Side-chain substitutions in a minibinder against a nucleotidyltransferase domain

The starting design was a 94-residue minibinder that laid two helices across its target, a nucleotidyltransferase domain-containing protein from the Bacteroidota/Chlorobiota group. All structures and binding outcomes described here were computed, not measured.

Target sequence: MPYGLSENILRQLTAVFDKYIQINEVILYGSRAKGNYNEGSDIDLTIVGDQLDFSILQQVNTDIDQLNLPWLFDISDYKTINNKKLIDHINRVGITIYKEEQ

Starting design: DEELVREYREDRELYREVKGLARRRGAEEIFERVYAIWQEARQVYRAYELDDDDPDEDEVLEPLRRFREAVLRNFAGEETDEVDEWLRELRRRR

Here is the predicted structure of the unmutated complex.
Amino acid sequence: MPYGLSENILRQLTAVFDKYIQINEVILYGSRAKGNYNEGSDIDLTIVGDQLDFSILQQVNTDIDQLNLPWLFDISDYKTINNKKLIDHINRVGITIYKEEQ
Amino acid sequence: DEELVREYREDRELYREVKGLARRRGAEEIFERVYAIWQEARQVYRAYELDDDDPDEDEVLEPLRRFREAVLRNFAGEETDEVDEWLRELRRRR
């Protein structure tokens, strides 16, 4: 299971992301992307999309909460991240788990 | 540092309670203000957690303090059973 996430879990997440045309890409980062996670580690996601806004983010959060998965997801808008160390981490080790088809 | 990890975990739990309340009450504008401050604090903490350097702990804790203060300011008139425990605890920690 890549990053501790089964193919079934990834399919459920993809089904959520497919609902939103504003989502261009979703990047996994943090301990799961680095491979140094434990079973209880949060899942850190950041979403790429020029038209993404707070309302869409909260809808995505609600949809993911409704999947009743055993982990906590932390979901952010990539373009609002302003901490340089965090940006560098995402660029170095981030893993794209969803990308909108052209 | 065990104290820093504990402070972060407590504030993350507070954030989850505030998010749940905002969702149930449709209080999106208030939550958006608190969300932005939480994200700033989280970015600083996550950068610290992922970094091998030993940063000044006050620089990591200060955004968390600002987050707790923002919760108090935005929910002072919204005390309900759901968040009453957290608001009382935040007042004690000040």

On the binder's first helix, Arg12 and Arg23 formed salt bridges with target Asp42 and Asp65, and Arg16 rested on target Leu72. On the second, Glu28, Phe31, Glu32 and Tyr35 gathered around target Phe54, while Arg42 and Arg46 faced the acidic patch of target Asp44 and Asp74. Binder Gln43, Leu50 and the loop residue Asp51 met the target stretch from Ile81 to His89.

Trial 1 combined E32Y and Y35L and gave a far poorer predicted binder than the start. Both original side chains lay against target Phe54. The variant could not be placed on the target reliably, so its contacts offered no explanation, and neither substitution could be singled out.

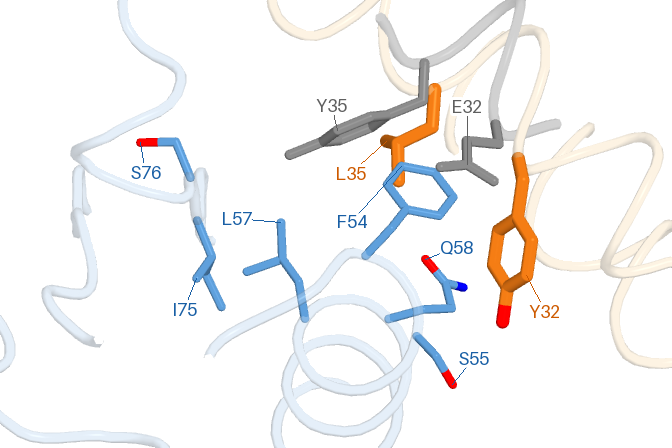
E32Y and Y35L near target Phe54, Leu57 and Gln58, with old side chains gray, new ones orange and target residues blue. Here and below, any dashes link polar atoms that lie close in one sampled model; the text follows the consensus of the predictions, so the two can differ.

In trial 2, Q43F with D53N was predicted to be tolerated, without gain. Phenylalanine kept the glutamine's contacts with target Ile81 and Leu86 and added Ser76, but could not hydrogen-bond to the backbone of Asn82 and Asn83, perhaps an even trade. Binder loop position 53 had little contact in either form.

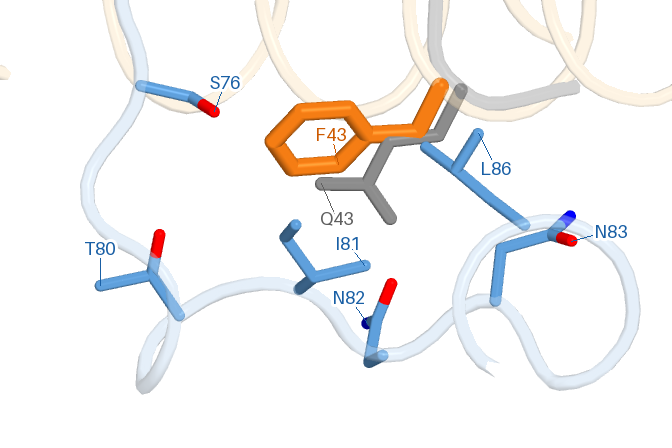
Q43F beside target Ser76, Ile81 and Leu86.

Trial 3, R42K, was computed to be neutral. Lysine kept the salt bridge to target Asp74 but lost the arginine's links to Asp44 and Tyr29, and binder Arg16 and Arg23 also lost contacts. The arginine's wider network apparently added little.

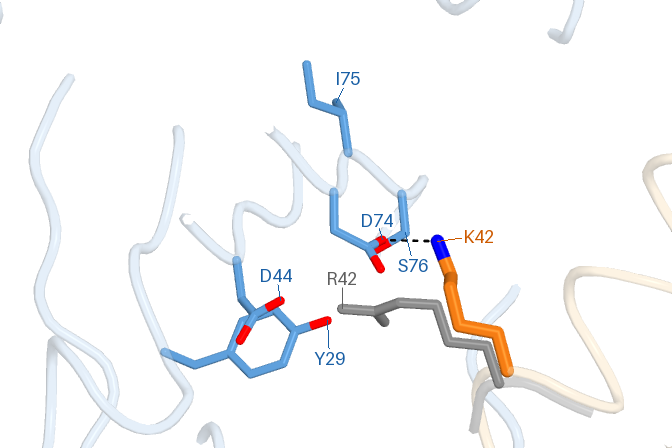
R42K facing target Tyr29, Asp44 and Asp74.

Trial 4 paired R46N with L50M and was predicted to be damaging. Binder position 46 exchanged a salt bridge with target Asp44 for contact with Leu86, while methionine touched target Gly30 and His89 as leucine had. Binder Phe31 and Arg42 lost their links to target Gln58 and Tyr29. A polar amide may be a poor neighbor for leucine, though the substitutions were not separated.

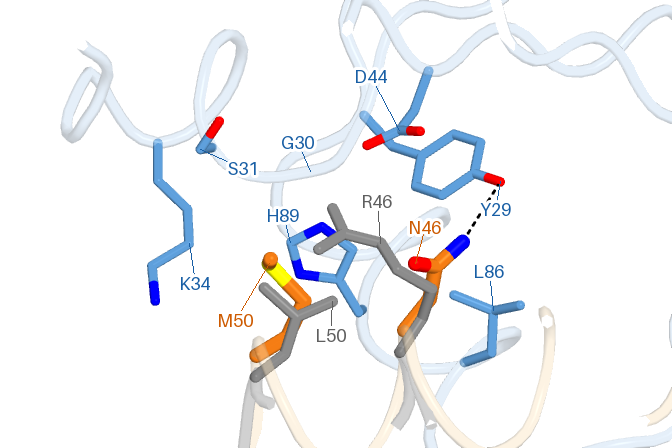
R46N and L50M among target Gly30, Asp44, Leu86 and His89.

Trial 5 introduced K19R and E79P, producing a better predicted binder. On the first helix, Lys19 had only grazed target Asn61 and Asp65. Arginine, whose guanidinium can engage several partners, lay against Asn61, hydrogen-bonded to it and formed a salt bridge with Asp65. Binder loop position 79 had no lasting target contact, making K19R the likelier but unproven cause. Both were carried forward in the best design so far.

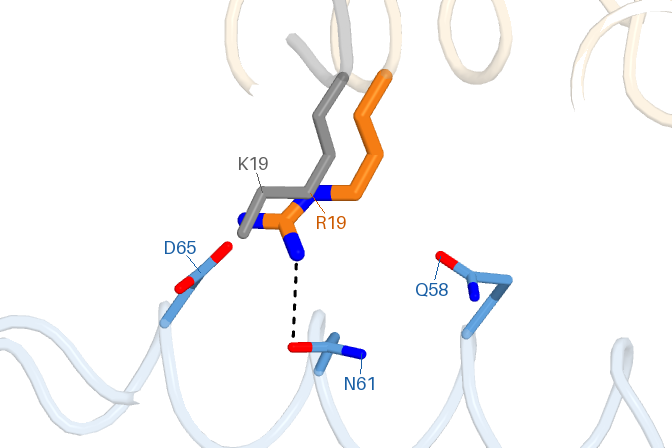
K19R beside target Gln58, Asn61 and Asp65.

R16H, in trial 6, was predicted to be tolerated and was not kept. Histidine covered target Leu72 as arginine had, suggesting that this contact did not need a positive charge. Binder Arg19 lost its hydrogen bond to target Asn61 at no evident cost.

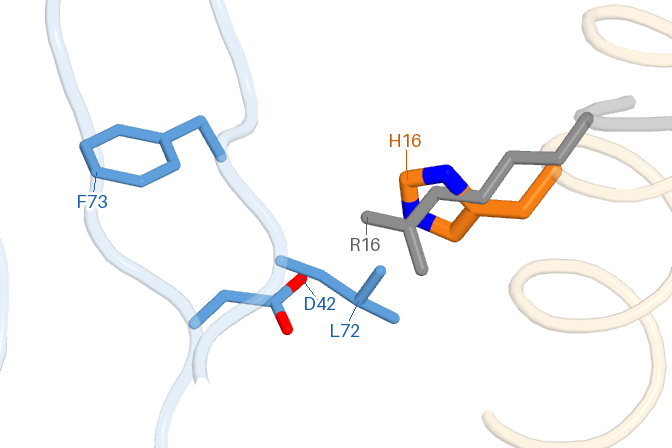
R16H near target Asp42, Leu72 and Phe73.

Trial 7, L50F, left predicted binding about the same. At the end of the second helix, the ring retained target Gly30 and His89 and reached Tyr29 and Leu86, while a backbone hydrogen bond to Lys34 disappeared. The broader contact brought no net benefit, and leucine stayed.

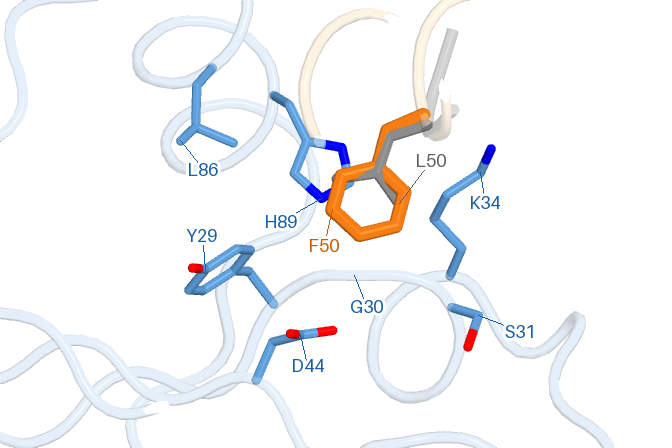
L50F among target Tyr29, Gly30, Leu86 and His89.

In trial 8, Q43A was computed to be neutral. Glutamine had hydrogen-bonded to the target backbone at Thr80, Asn82 and Asn83 and leaned on Ile81 and Leu86, whereas alanine scarcely reached the surface. Such bonds may do little more than replace bonds to water.

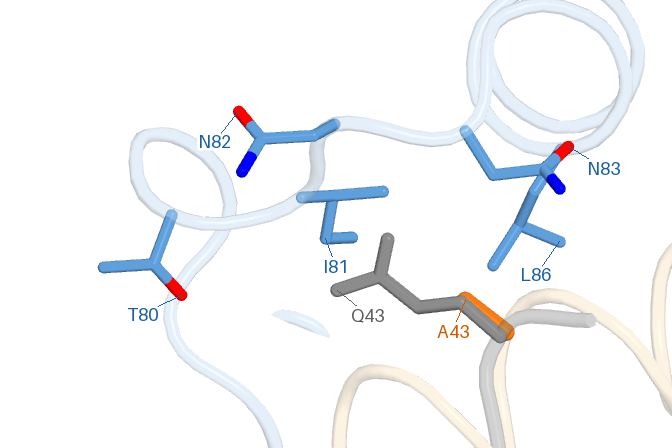
Q43A beside target Thr80, Ile81, Asn82 and Asn83.

Trial 9, R16Q with R19I, was computed to be unfavorable. Neither new side chain held on to the target, so the arginines' contacts with target Leu72, Asn61 and Asp65 were lost. This probably loosened the first helix, although each substitution's share was unknown.

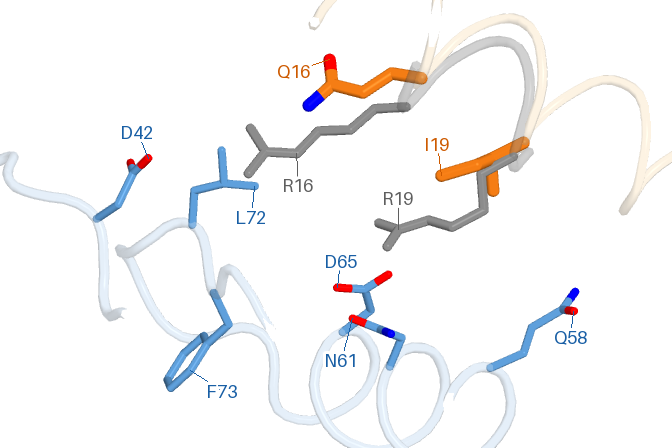
R16Q and R19I near target Asn61, Asp65 and Leu72.

Trial 10 combined R16H with R42H and was predicted to be advantageous. Binder His16 stayed on target Leu72. Binder His42 gave up the arginine's salt bridges and its bond to target Tyr29, but hydrogen-bonded to Asp44 and still lay against Asp74. Binder Trp38 gained a hydrogen bond to that same Asp74, and binder Arg12 settled against target Asp42. Since R16H alone had been neutral, the gain pointed to R42H, at least alongside His16; the compact ring may have let its neighbors approach. Both entered the best design so far.

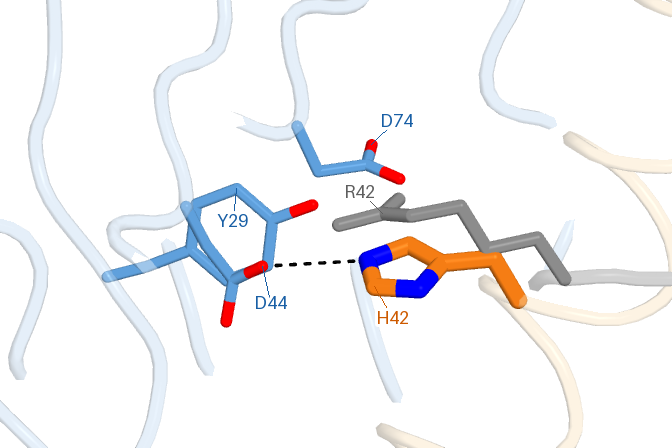
R42H facing target Tyr29, Asp44 and Asp74.

With R23V, trial 11 gave a poorer predicted binder. The salt bridge to target Asp65 vanished with nothing in its place, and binder Phe31 lost contact with target Gln58. Valine was probably too short to reach the target, and its branched shape is also less suited to a helix.

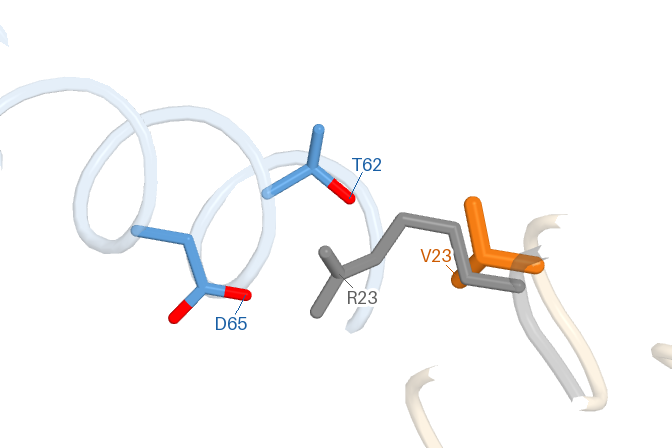
R23V opposite target Thr62 and Asp65.

Trial 12, R19N with Q43L, was predicted to be severely damaging. Asparagine lost the arginine's hold on target Asn61 and Asp65. Leucine kept contact with target Ile81 and Leu86 but dropped a hydrogen bond to the Asn82 backbone. Because binder position 43 had accepted both alanine and phenylalanine, suspicion fell mainly on R19N.

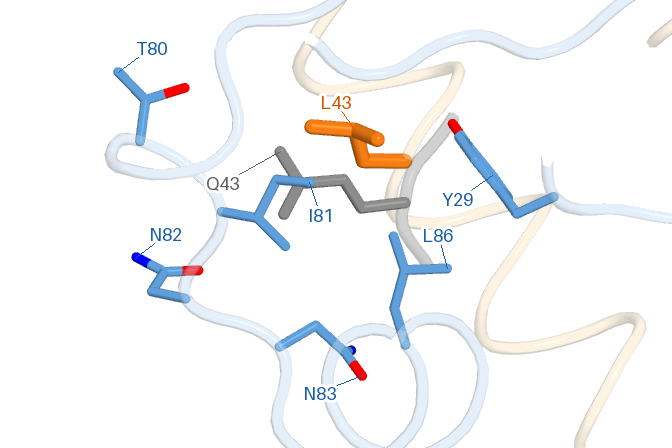
Q43L beside target Ile81, Asn82 and Leu86.

In trial 13, H16N and F31Y were computed to be strongly unfavorable. Asparagine let go of target Leu72, while tyrosine touched target Phe54 and Gln58 as phenylalanine had. Binder Arg12, Trp38 and His42 also lost contacts with the target's aspartates. Losing the histidine ring may have unsettled that region, but a cost from the added hydroxyl could not be excluded.

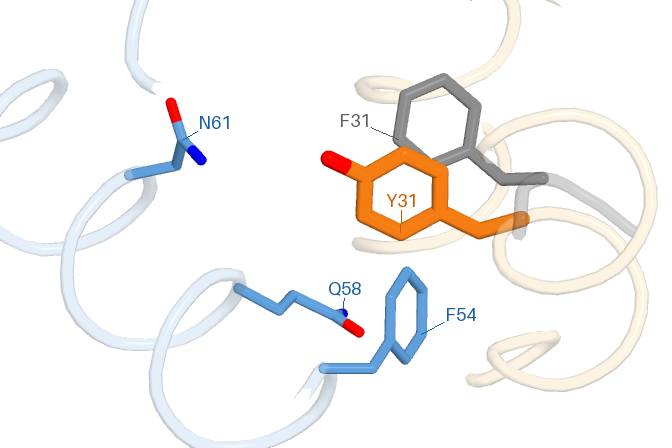
F31Y near target Phe54, Gln58 and Asn61.

Trial 14, R46I, was computed to be favorable. In place of a salt bridge with target Asp44, isoleucine made nonpolar contact with Tyr29 and Leu86. Binder Arg12 took over the pairing with Asp44 and added hydrogen bonds to the target backbone at Ile43 and Leu72. The site seemed to suit a hydrophobic side chain, which would also fit the result with asparagine in trial 4. R46I joined the best design so far.

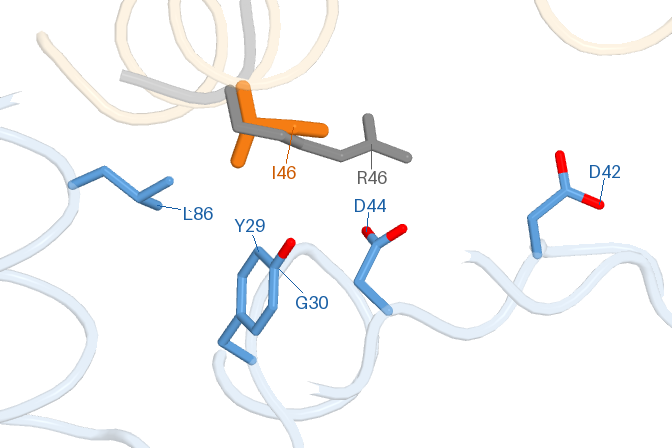
R46I among target Tyr29, Asp44 and Leu86.

Trial 15 brought R33P and A47V, which were predicted to be tolerated and were not kept. Valine sat against target Lys85 and Leu86, which alanine had only brushed, and binder position 33 stayed off the interface. Binder His42 regained its bond to target Asp44, but Arg12 lost its newly made contacts. Gains and losses, including any helix strain from proline, may have cancelled.

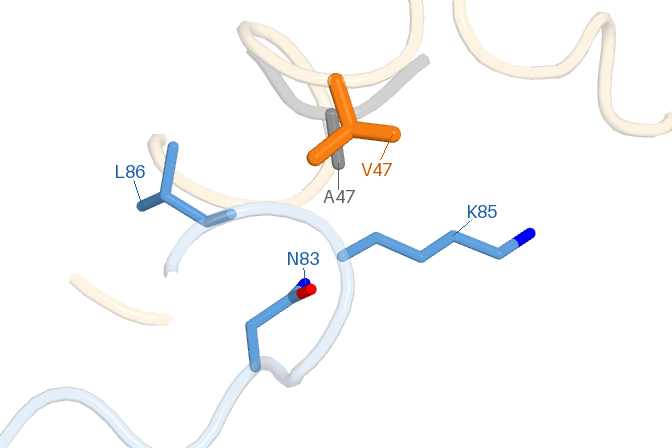
A47V beside target Asn83, Lys85 and Leu86.

H16Y with H42R, in trial 16, made a much poorer predicted binder. Tyrosine kept target Leu72 but lost the histidine's contact with Phe73 and its hydrogen bond to that backbone. Arginine restored salt bridges to target Asp44 and Asp74 but lacked the bond to Tyr29, and binder Arg12 lost Asp44 and its bonds to the target backbone. The arginines may have competed for one carboxylate, though either substitution could have been responsible.

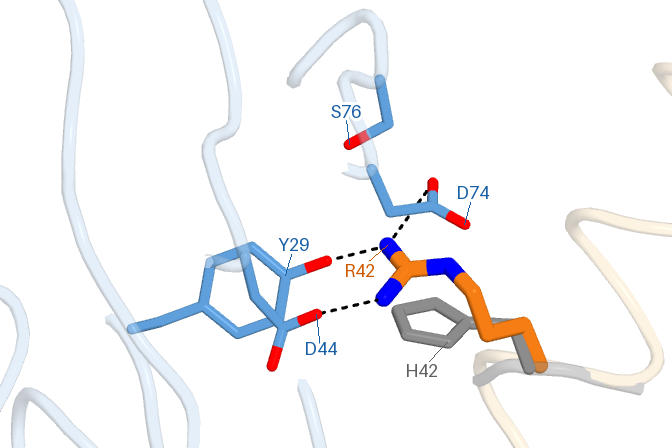
H42R facing target Tyr29, Asp44 and Asp74.

Trial 17, R19Y with Y35R, was predicted to be highly damaging. Binder Tyr19 stayed on target Asn61 and made hydrogen bonds to Gln58 and Thr62, but forfeited the Asp65 salt bridge. Binder Arg35 still touched target Phe54, now with a charged chain in place of an aromatic ring. Either change in chemistry could have outweighed the new bonds.

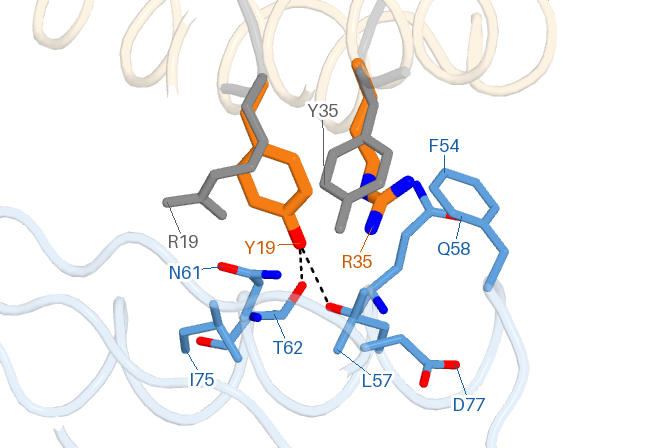
R19Y and Y35R near target Phe54, Gln58, Asn61 and Thr62.

In trial 18, R23M and F31M were computed to be neutral together and were not kept. Binder Met23 traded the arginine's contacts with target Thr62 and Asp65 for Gln58, while Met31 kept target Phe54 and released Gln58. Set beside the valine result, this suggested that reach mattered more than charge at position 23.

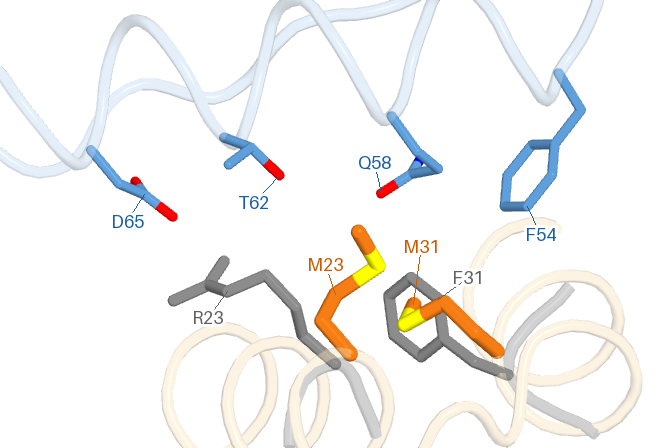
R23M and F31M among target Phe54, Gln58, Thr62 and Asp65.

The best design overall came from trial 14 and carried R16H, K19R, R42H, R46I and E79P. It was a far better predicted binder than the start, with a confidently modelled interface.

Final design: DEELVREYREDRELYHEVRGLARRRGAEEIFERVYAIWQEAHQVYIAYELDDDDPDEDEVLEPLRRFREAVLRNFAGEPTDEVDEWLRELRRRR

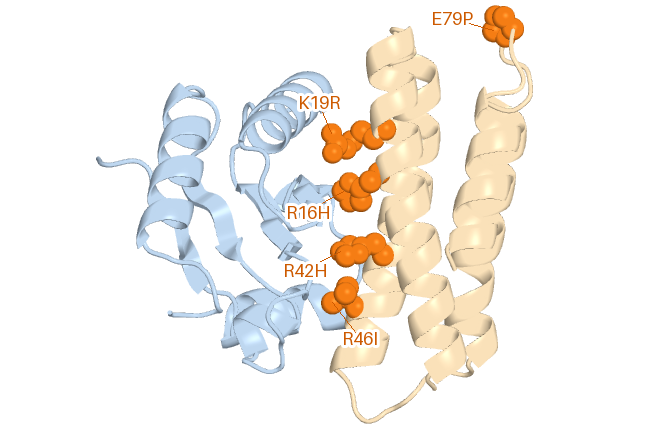
The final complex, with the target pale blue, the binder pale orange and side chains that differ from the start as orange spheres.

On the binder's first helix, the predictions favored Arg12 engaging target Asp42 and Asp44, histidine at 16 against target Leu72 and Phe73, arginine at 19 for target Asn61 and Asp65, and a long side chain at 23. On the second helix, they favored nonpolar or aromatic cover for target Phe54 from positions 31 and 35, histidine at 42 beside target Asp74, and isoleucine at 46 against target Tyr29 and Leu86. Binder positions 43 and 50 touched the target but allowed some variety.

The predictions argued against valine at 23 and against crowding arginines around target Asp44. On the weaker evidence of paired substitutions, they also discouraged amides or tyrosine at 16, asparagine at 46, and replacing Arg19 or Tyr35.